Scientist: The site on this helix-turn-helix transcriptional regulator from Corynebacterium mixes oily helical surfaces with charged and polar side chains. How does a nanobody cover the first without burying the second unpartnered?

The target: MSDTFNALLRAQTEKDPAFAEVYERELKRIQTYDRIVNTIEEHRENLGLTKKRMAQDSGIPYSSVRRLLTSSGREVNPTVGTLADLAASVNLRLTLEPDAERLETHS

The starting nanobody: QVQLQESGGGLVQAGGSLRLSCAASGYSGGFFFMGWYRQAPGKEREFVAAIFVGDAIGYADSVKGRFTISRDNAKNTVYLQMNSLKPEDTAVYYCAAFRYGPNPTDYWGQGTQVTVSS

Co-folded model of the target and the binder:
């Protein structure tokens, strides 16, 4: 990312708190997506499963499996059901955990 | 290689409208955001509008209510509808896109001139 772009983006986020809030929310969403997908892919590799076999086992089309697992940020809106089916195919389940950072800030 | 191509600029009278387009090629993934910046002669480049991968939209205060950004995902293209144009809107308008990932990268178009006559 260029120094010019970083400076323009920083100036906008400092000038406009509403823009900053949207920017940070969207960044958090894509980082969460990346973490989920990378964990699923790591487990697929550890099990020695091909993406084609994962598609067969999960019932998700092969083209969708390949697309979801090969590029961060590319497919940003799979359904929860799709993510759950992918996770189950590699012996994972989706759960929610408390956000330790937010719990610490409220006390 | 990612390329951004702007179109739709030109000369228009105050109160008029223009529609800018920015087509992205050489990348089939989603950008974290795409949007528009502008630069008038002798001034710094400033933010105009952006649309994020999650469809959230941001506008600069100076254009809120007059400009509308939109996206056609099938064509990998963003648009800026500019209404109620003022001489102060005169600038070169640049399309910008930001790719998130292990190698975060920004891309810029060559710019398209918008001139608003009084």
């Amino acid at each position: 990312m260029s120094d010019t772009f970083n400076a323009l983006l920083r100036a906008q986020t400092e000038k406009d708190p509403a823009f900053a809030e949207v920017y940070e929310r969207e960044l958090k969403r894509i980082q969460t997506y990346d973490r989920i997908v990378n964990t699923i892919e790591e487990h697929r590799e550890n099990l020695g499963l091909t993406k084609k076999r994962m598609a067969q086992d999960s019932g998700i089309p092969y083209s969708s499996v390949r697309r979801l697992l090969t590029s961060s940020g590319r497919e940003v809106n799979p359904t929860v059901g799709t993510l759950a089916d992918l996770a189950a195919s590699v012996n994972l389940r989706l759960t929610l955990e408390p956000d330790a950072e937010r719990l610490e800030t409220h006390s | 290689q990612v390329q951004l191509q702007e179109s739709g600029g030109g000369l228009v009278q105050a109160g008029g409208s223009l529609r800018l387009s920015c087509a992205a090629s050489g990348y089939s993934g989603g950008f974290f955001f795409m949007g528009w910046y502008r630069q008038a002669p002798g001034k710094e480049r400033e933010f105009v509008a952006a649309i994020f991968v999650g469809d959230a939209i941001g506008y600069a205060d100076s254009v809120k209510g007059r400009f509308t950004i939109s996206r056609d995902n099938a064509k990998n293209t963003v648009y800026l509808q500019m209404n109620s144009l003022k001489p102060e809107d005169t600038a070169v308008y640049y399309c910008a896109a930001f790719r998130y990932g292990p190698n975060p990268t920004d891309y810029w178009g060559q710019g398209t001139q918008v001139t608003v006559s009084s």

Colleague: Each substitution tests that balance. Structures and binding effects alike are computed, not measured, and may be mistaken. Numbering runs sequentially along each chain, without an antibody scheme, and each mutant is compared with the parent, the best design so far.

Scientist: What does alanine 56 to valine in CDR2 do?

Colleague: It is strongly disfavored by the calculation. Ala56 rests against the target's Glu26, and with valine no reliable complex emerges. There may be too little room for a branched side chain.

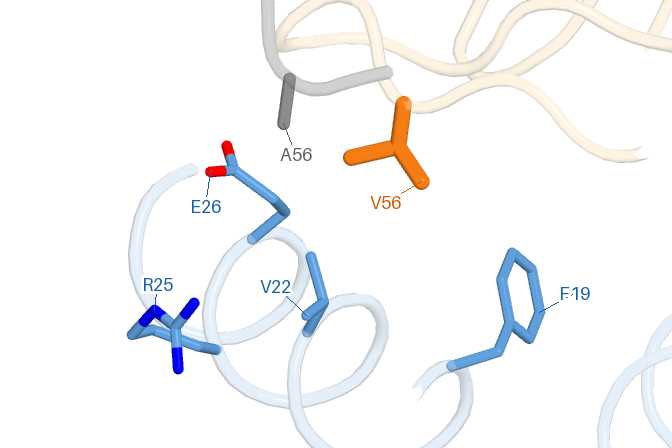
Alanine 56 to valine near target Val22 and Glu26, with the old side chain gray, the new one orange and target residues blue. The close-ups each come from a single predicted structure, whose polar contacts are dashed; the discussion ignores those that don't recur across predictions.

Scientist: And tyrosine 59 to phenylalanine with phenylalanine 98 to aspartate?

Colleague: That mutant ranks worse. Tyr59 in CDR2 only grazes target Asp16, while Phe98 in CDR3 lies on target Met1 and Phe5. The mutant has no dependable pose. A charge against that oily patch is the likelier cause, though the two substitutions aren't separated.

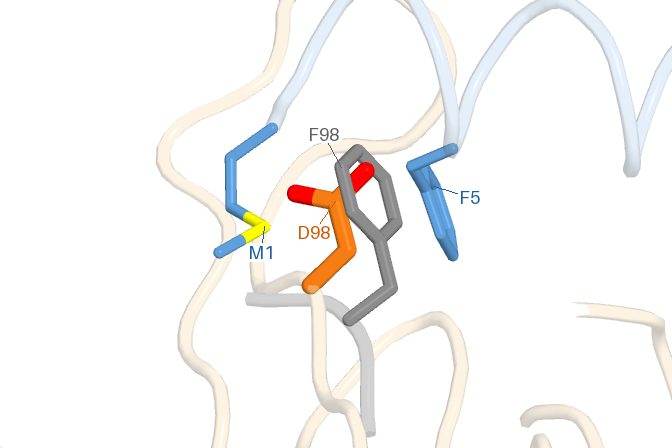
Phenylalanine 98 to aspartate beside target Met1 and Phe5.

Scientist: Glycine 58 to tyrosine, in CDR2?

Colleague: Predicted affinity rises, and this becomes the parent. Glycine hardly reaches target Phe19. Tyrosine packs against the target's Asp16, Ala18 and Phe19 and hydrogen-bonds to Gln12 and Asp16, so a ring with a polar tip seems to suit this mixed surface. The binder's Asp61 also no longer sits near the like-charged Asp16.

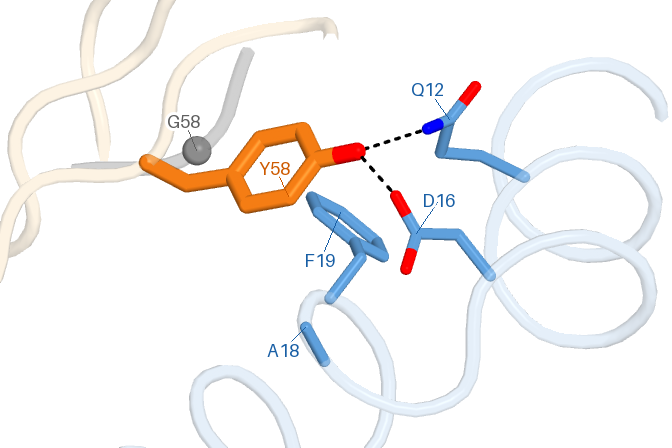
Glycine 58 to tyrosine with target Gln12, Asp16, Ala18 and Phe19.

Scientist: What about phenylalanine 98 to tryptophan?

Colleague: It ranks about the same, so the parent stays. The larger ring keeps target Phe5 and trades Met1 for Leu9 and Tyr23, but the binder's Phe33 loses Leu9. The packing appears merely redistributed.

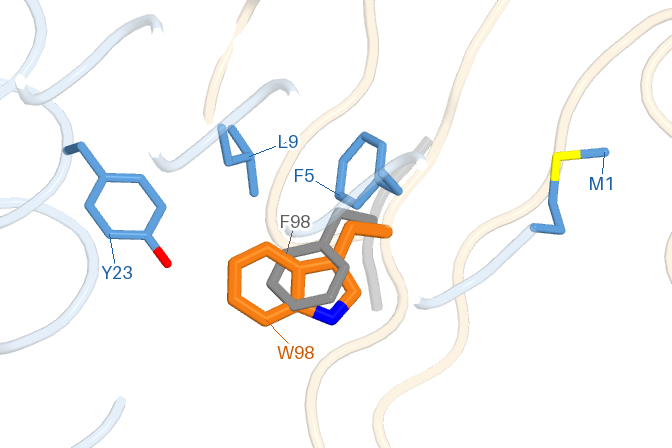
Phenylalanine 98 to tryptophan among target Met1, Phe5, Leu9 and Tyr23.

Scientist: Arginine 99 to asparagine with aspartate 106 to tyrosine, both in CDR3?

Colleague: The modelled interaction gets stronger, and both carry forward. Arg99 has no lasting contact, whereas asparagine hydrogen-bonds to target Arg74. Tyr106 gives up aspartate's hydrogen bonds to target Ser2, keeps the packing on Ser2 and Phe5, and adds packing and a hydrogen bond with Asn6. Meanwhile, binder Tyr58 swaps its bond to Gln12 for one to the Phe19 backbone. Either substitution could supply the gain.

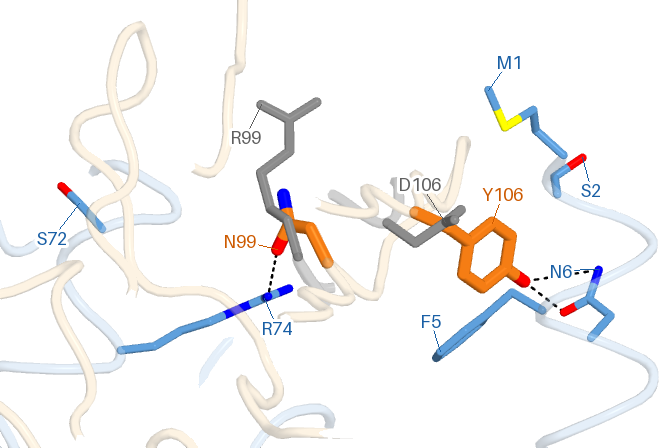
Arginine 99 to asparagine and aspartate 106 to tyrosine, with target Ser2, Phe5, Asn6 and Arg74.

Scientist: How does tyrosine 58 to threonine fare?

Colleague: It is computed to be unfavorable. Threonine touches only target Phe19, losing both hydrogen bonds and the packing on Asp16 and Ala18. It has a hydroxyl, but apparently lacks the reach to use it.

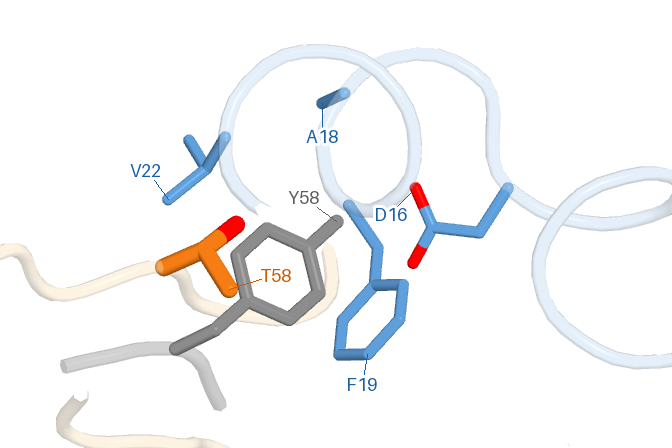
Tyrosine 58 to threonine near target Asp16, Ala18 and Phe19.

Scientist: Glycine 29 to isoleucine with valine 53 to isoleucine?

Colleague: Predicted affinity falls sharply. Position 29 in CDR1 only skims the target either way. In CDR2, Val53 fits against target Ile30, Arg74 and Glu75; isoleucine keeps Ile30 but exchanges the other two for Val76. Binder Asn99 also loses its bond to Arg74. Added bulk may disturb this corner, though neither substitution can be singled out.

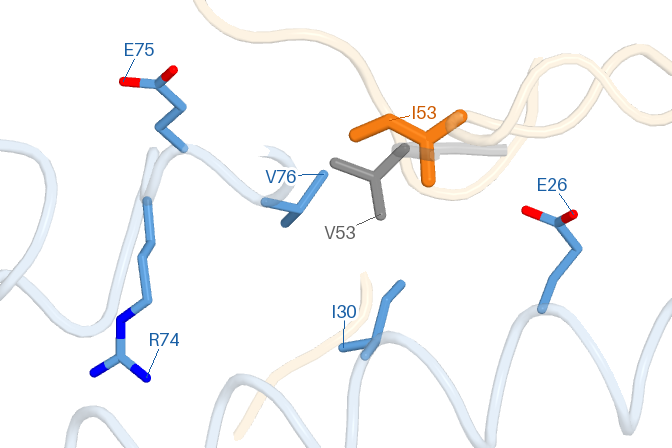
Valine 53 to isoleucine with target Ile30, Arg74, Glu75 and Val76.

Scientist: Tyrosine 58 to phenylalanine with glycine 101 to serine?

Colleague: The pair ranks worse. Phenylalanine packs on target Ala18, Phe19 and Val22 but cannot make tyrosine's hydrogen bonds. Ser101 in CDR3 bonds to target Asp34, where glycine had no stable contact. The missing hydroxyl plausibly outweighs that, although the serine may have its own cost.

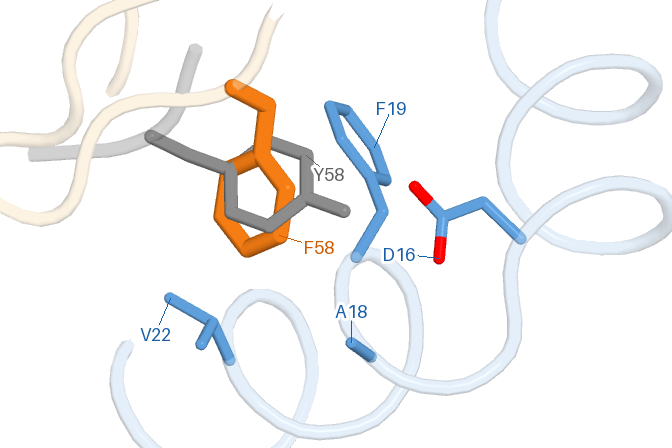
Tyrosine 58 to phenylalanine beside target Asp16, Ala18, Phe19 and Val22.

Scientist: What happens with phenylalanine 32 to aspartate, in CDR1?

Colleague: The modelled interaction gets much weaker. Phe32 sits against the target's Tyr23, Glu26, Leu27 and Ile30, and aspartate yields no trustworthy pose. It would put a negative charge on a largely nonpolar patch, right beside a glutamate.

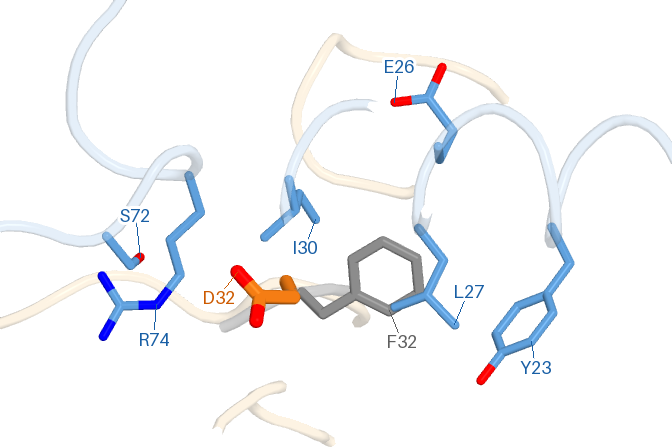
Phenylalanine 32 to aspartate with target Tyr23, Glu26, Leu27 and Ile30.

Scientist: And phenylalanine 32 to tyrosine?

Colleague: That also ranks far worse. The ring remains, yet the model no longer settles on a binding arrangement. Perhaps the hydroxyl is hard to accommodate against that helix in this parent.

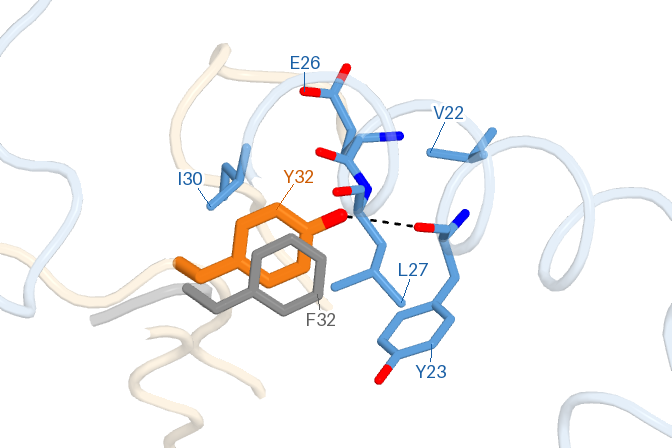
Phenylalanine 32 to tyrosine near target Tyr23, Glu26, Leu27 and Ile30.

Scientist: Glycine 29 to leucine with tyrosine 58 to leucine?

Colleague: The calculation disfavors it. Leu29 just brushes target Glu75. Leu58 packs on target Phe19 and Val22 but loses Asp16, Ala18 and both hydrogen bonds. That fits a preference for tyrosine's length and polar tip, though position 29 may contribute.

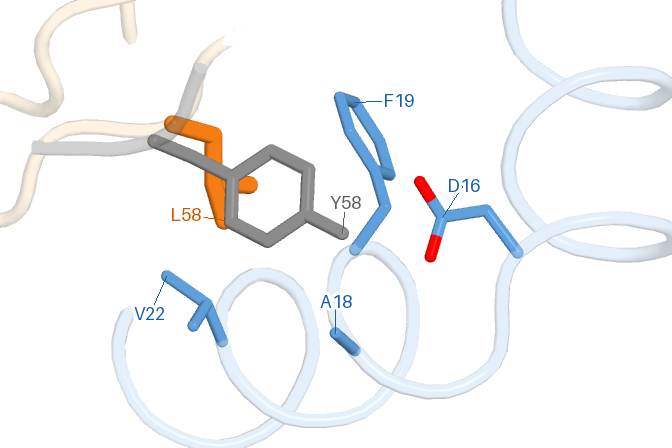
Tyrosine 58 to leucine with target Asp16, Ala18, Phe19 and Val22.

Scientist: Tyrosine 106 to leucine?

Colleague: Predicted affinity is essentially unchanged, and tyrosine stays. Leucine still packs on target Asn6 but drops the hydrogen bond and the contacts with Ser2 and Phe5. Those interactions therefore seem dispensable.

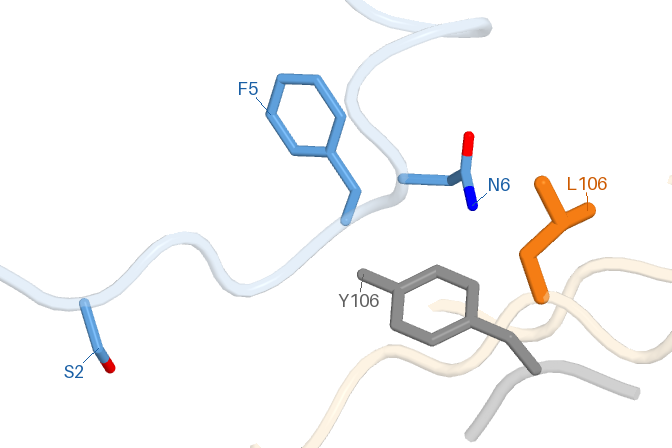
Tyrosine 106 to leucine beside target Ser2, Phe5 and Asn6.

Scientist: Phenylalanine 52 to isoleucine, in CDR2?

Colleague: It is computed to be very unfavorable. Phe52 spans target Val22, Tyr23 and Glu26, and the mutant cannot be placed with confidence. Isoleucine is also hydrophobic, so the ring's broad, flat shape probably matters.

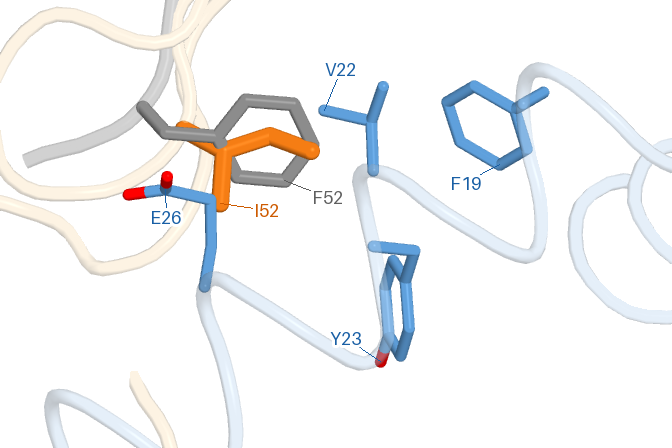
Phenylalanine 52 to isoleucine, overlaid on the parent's pose, with target Val22, Tyr23 and Glu26.

Scientist: Phenylalanine 32 to tyrosine together with glycine 54 to tryptophan?

Colleague: It ranks level with the parent, which is retained. Tyr32 now keeps phenylalanine's packing and hydrogen-bonds to the backbone of target Tyr23 and Leu27. In CDR2, Gly54 scarcely meets target Glu26, but tryptophan covers Arg29, Ile30, Tyr33, Arg74 and Asn77 and bonds to the Arg74 backbone. Since Tyr32 alone ranks far worse, Trp54 appears to compensate, perhaps by steadying a pose in which the hydroxyl finds partners.

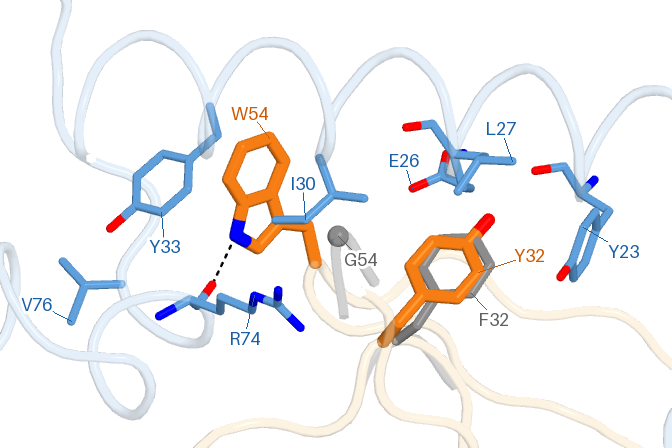
Phenylalanine 32 to tyrosine and glycine 54 to tryptophan, with target Tyr23, Leu27, Ile30, Tyr33 and Arg74.

Scientist: Phenylalanine 33 to leucine, in CDR1?

Colleague: It is favored by the calculation and becomes the parent. Phe33 touches target Phe5, Leu9 and Tyr23, while leucine keeps only Tyr23. The contacts don't explain the gain; relief of crowding is only a guess.

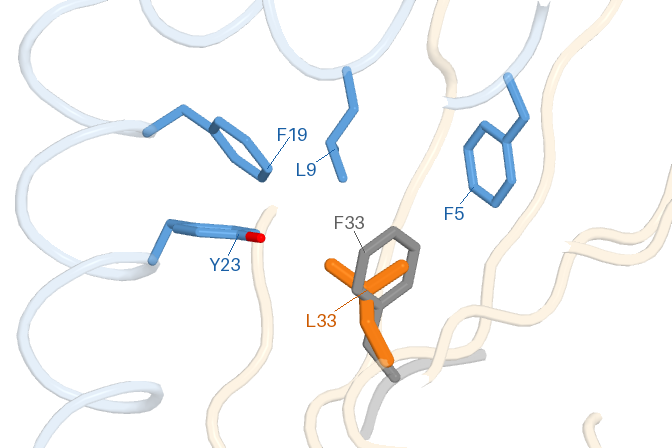
Phenylalanine 33 to leucine among target Phe5, Leu9 and Tyr23.

Scientist: Phenylalanine 32 to alanine with asparagine 99 to threonine?

Colleague: Predicted affinity falls steeply, and no credible pose remains. Alanine cannot cover the ring's patch around target Leu27 and Ile30, and threonine replaces the partner of target Arg74. The other results at position 32 point toward the lost ring, without clearing Thr99.

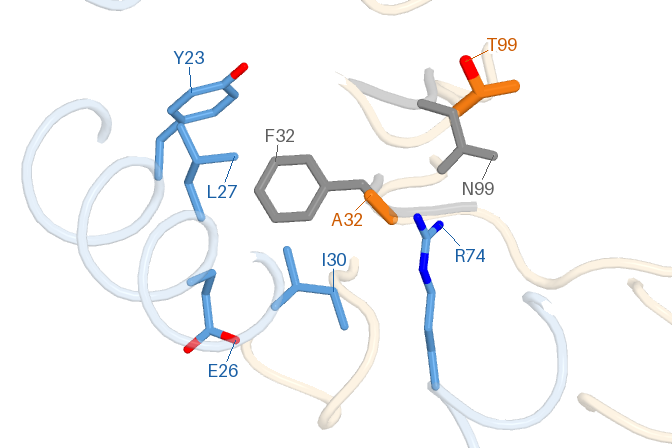
Phenylalanine 32 to alanine and asparagine 99 to threonine, overlaid on the parent's pose, with target Tyr23, Leu27, Ile30 and Arg74.

Scientist: Which design ranks best overall?

Colleague: The one carrying Leu33, Tyr58, Asn99 and Tyr106. It ranks far better than the start, with moderate confidence in the predicted interface.

Its sequence: QVQLQESGGGLVQAGGSLRLSCAASGYSGGFFLMGWYRQAPGKEREFVAAIFVGDAIYYADSVKGRFTISRDNAKNTVYLQMNSLKPEDTAVYYCAAFNYGPNPTYYWGQGTQVTVSS

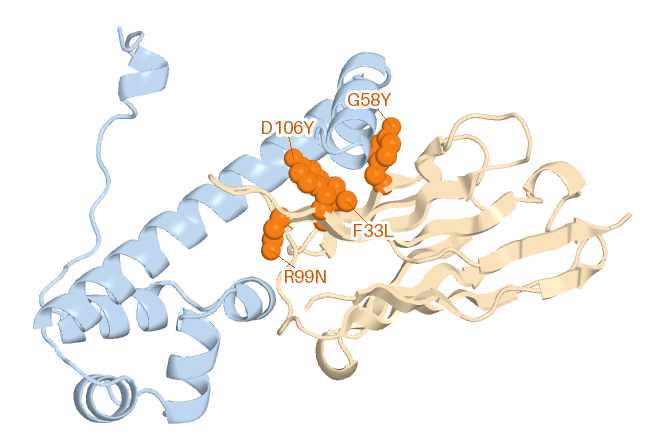
The whole final complex, with the target pale blue, the binder pale orange and side chains that differ from the start as orange spheres.

Scientist: So what does this target want from a binder?

Colleague: The predictions favor phenylalanine at binder positions 32 and 52, against the helix running through target Val22 to Ile30. They favor tyrosine at 58, packing on target Phe19 and bonding to Asp16, and leucine over phenylalanine at 33. Either phenylalanine or tryptophan serves at 98, over target Phe5. Asn99, facing target Arg74, and Tyr106 are favored as a pair, though leucine does as well at 106.

They argue against aspartate on the oily patches, removing the rings at 32 and 52, tyrosine at 32 without Trp54, and valine in place of Ala56. More tentatively, they favor leaving Gly29 and Val53 small.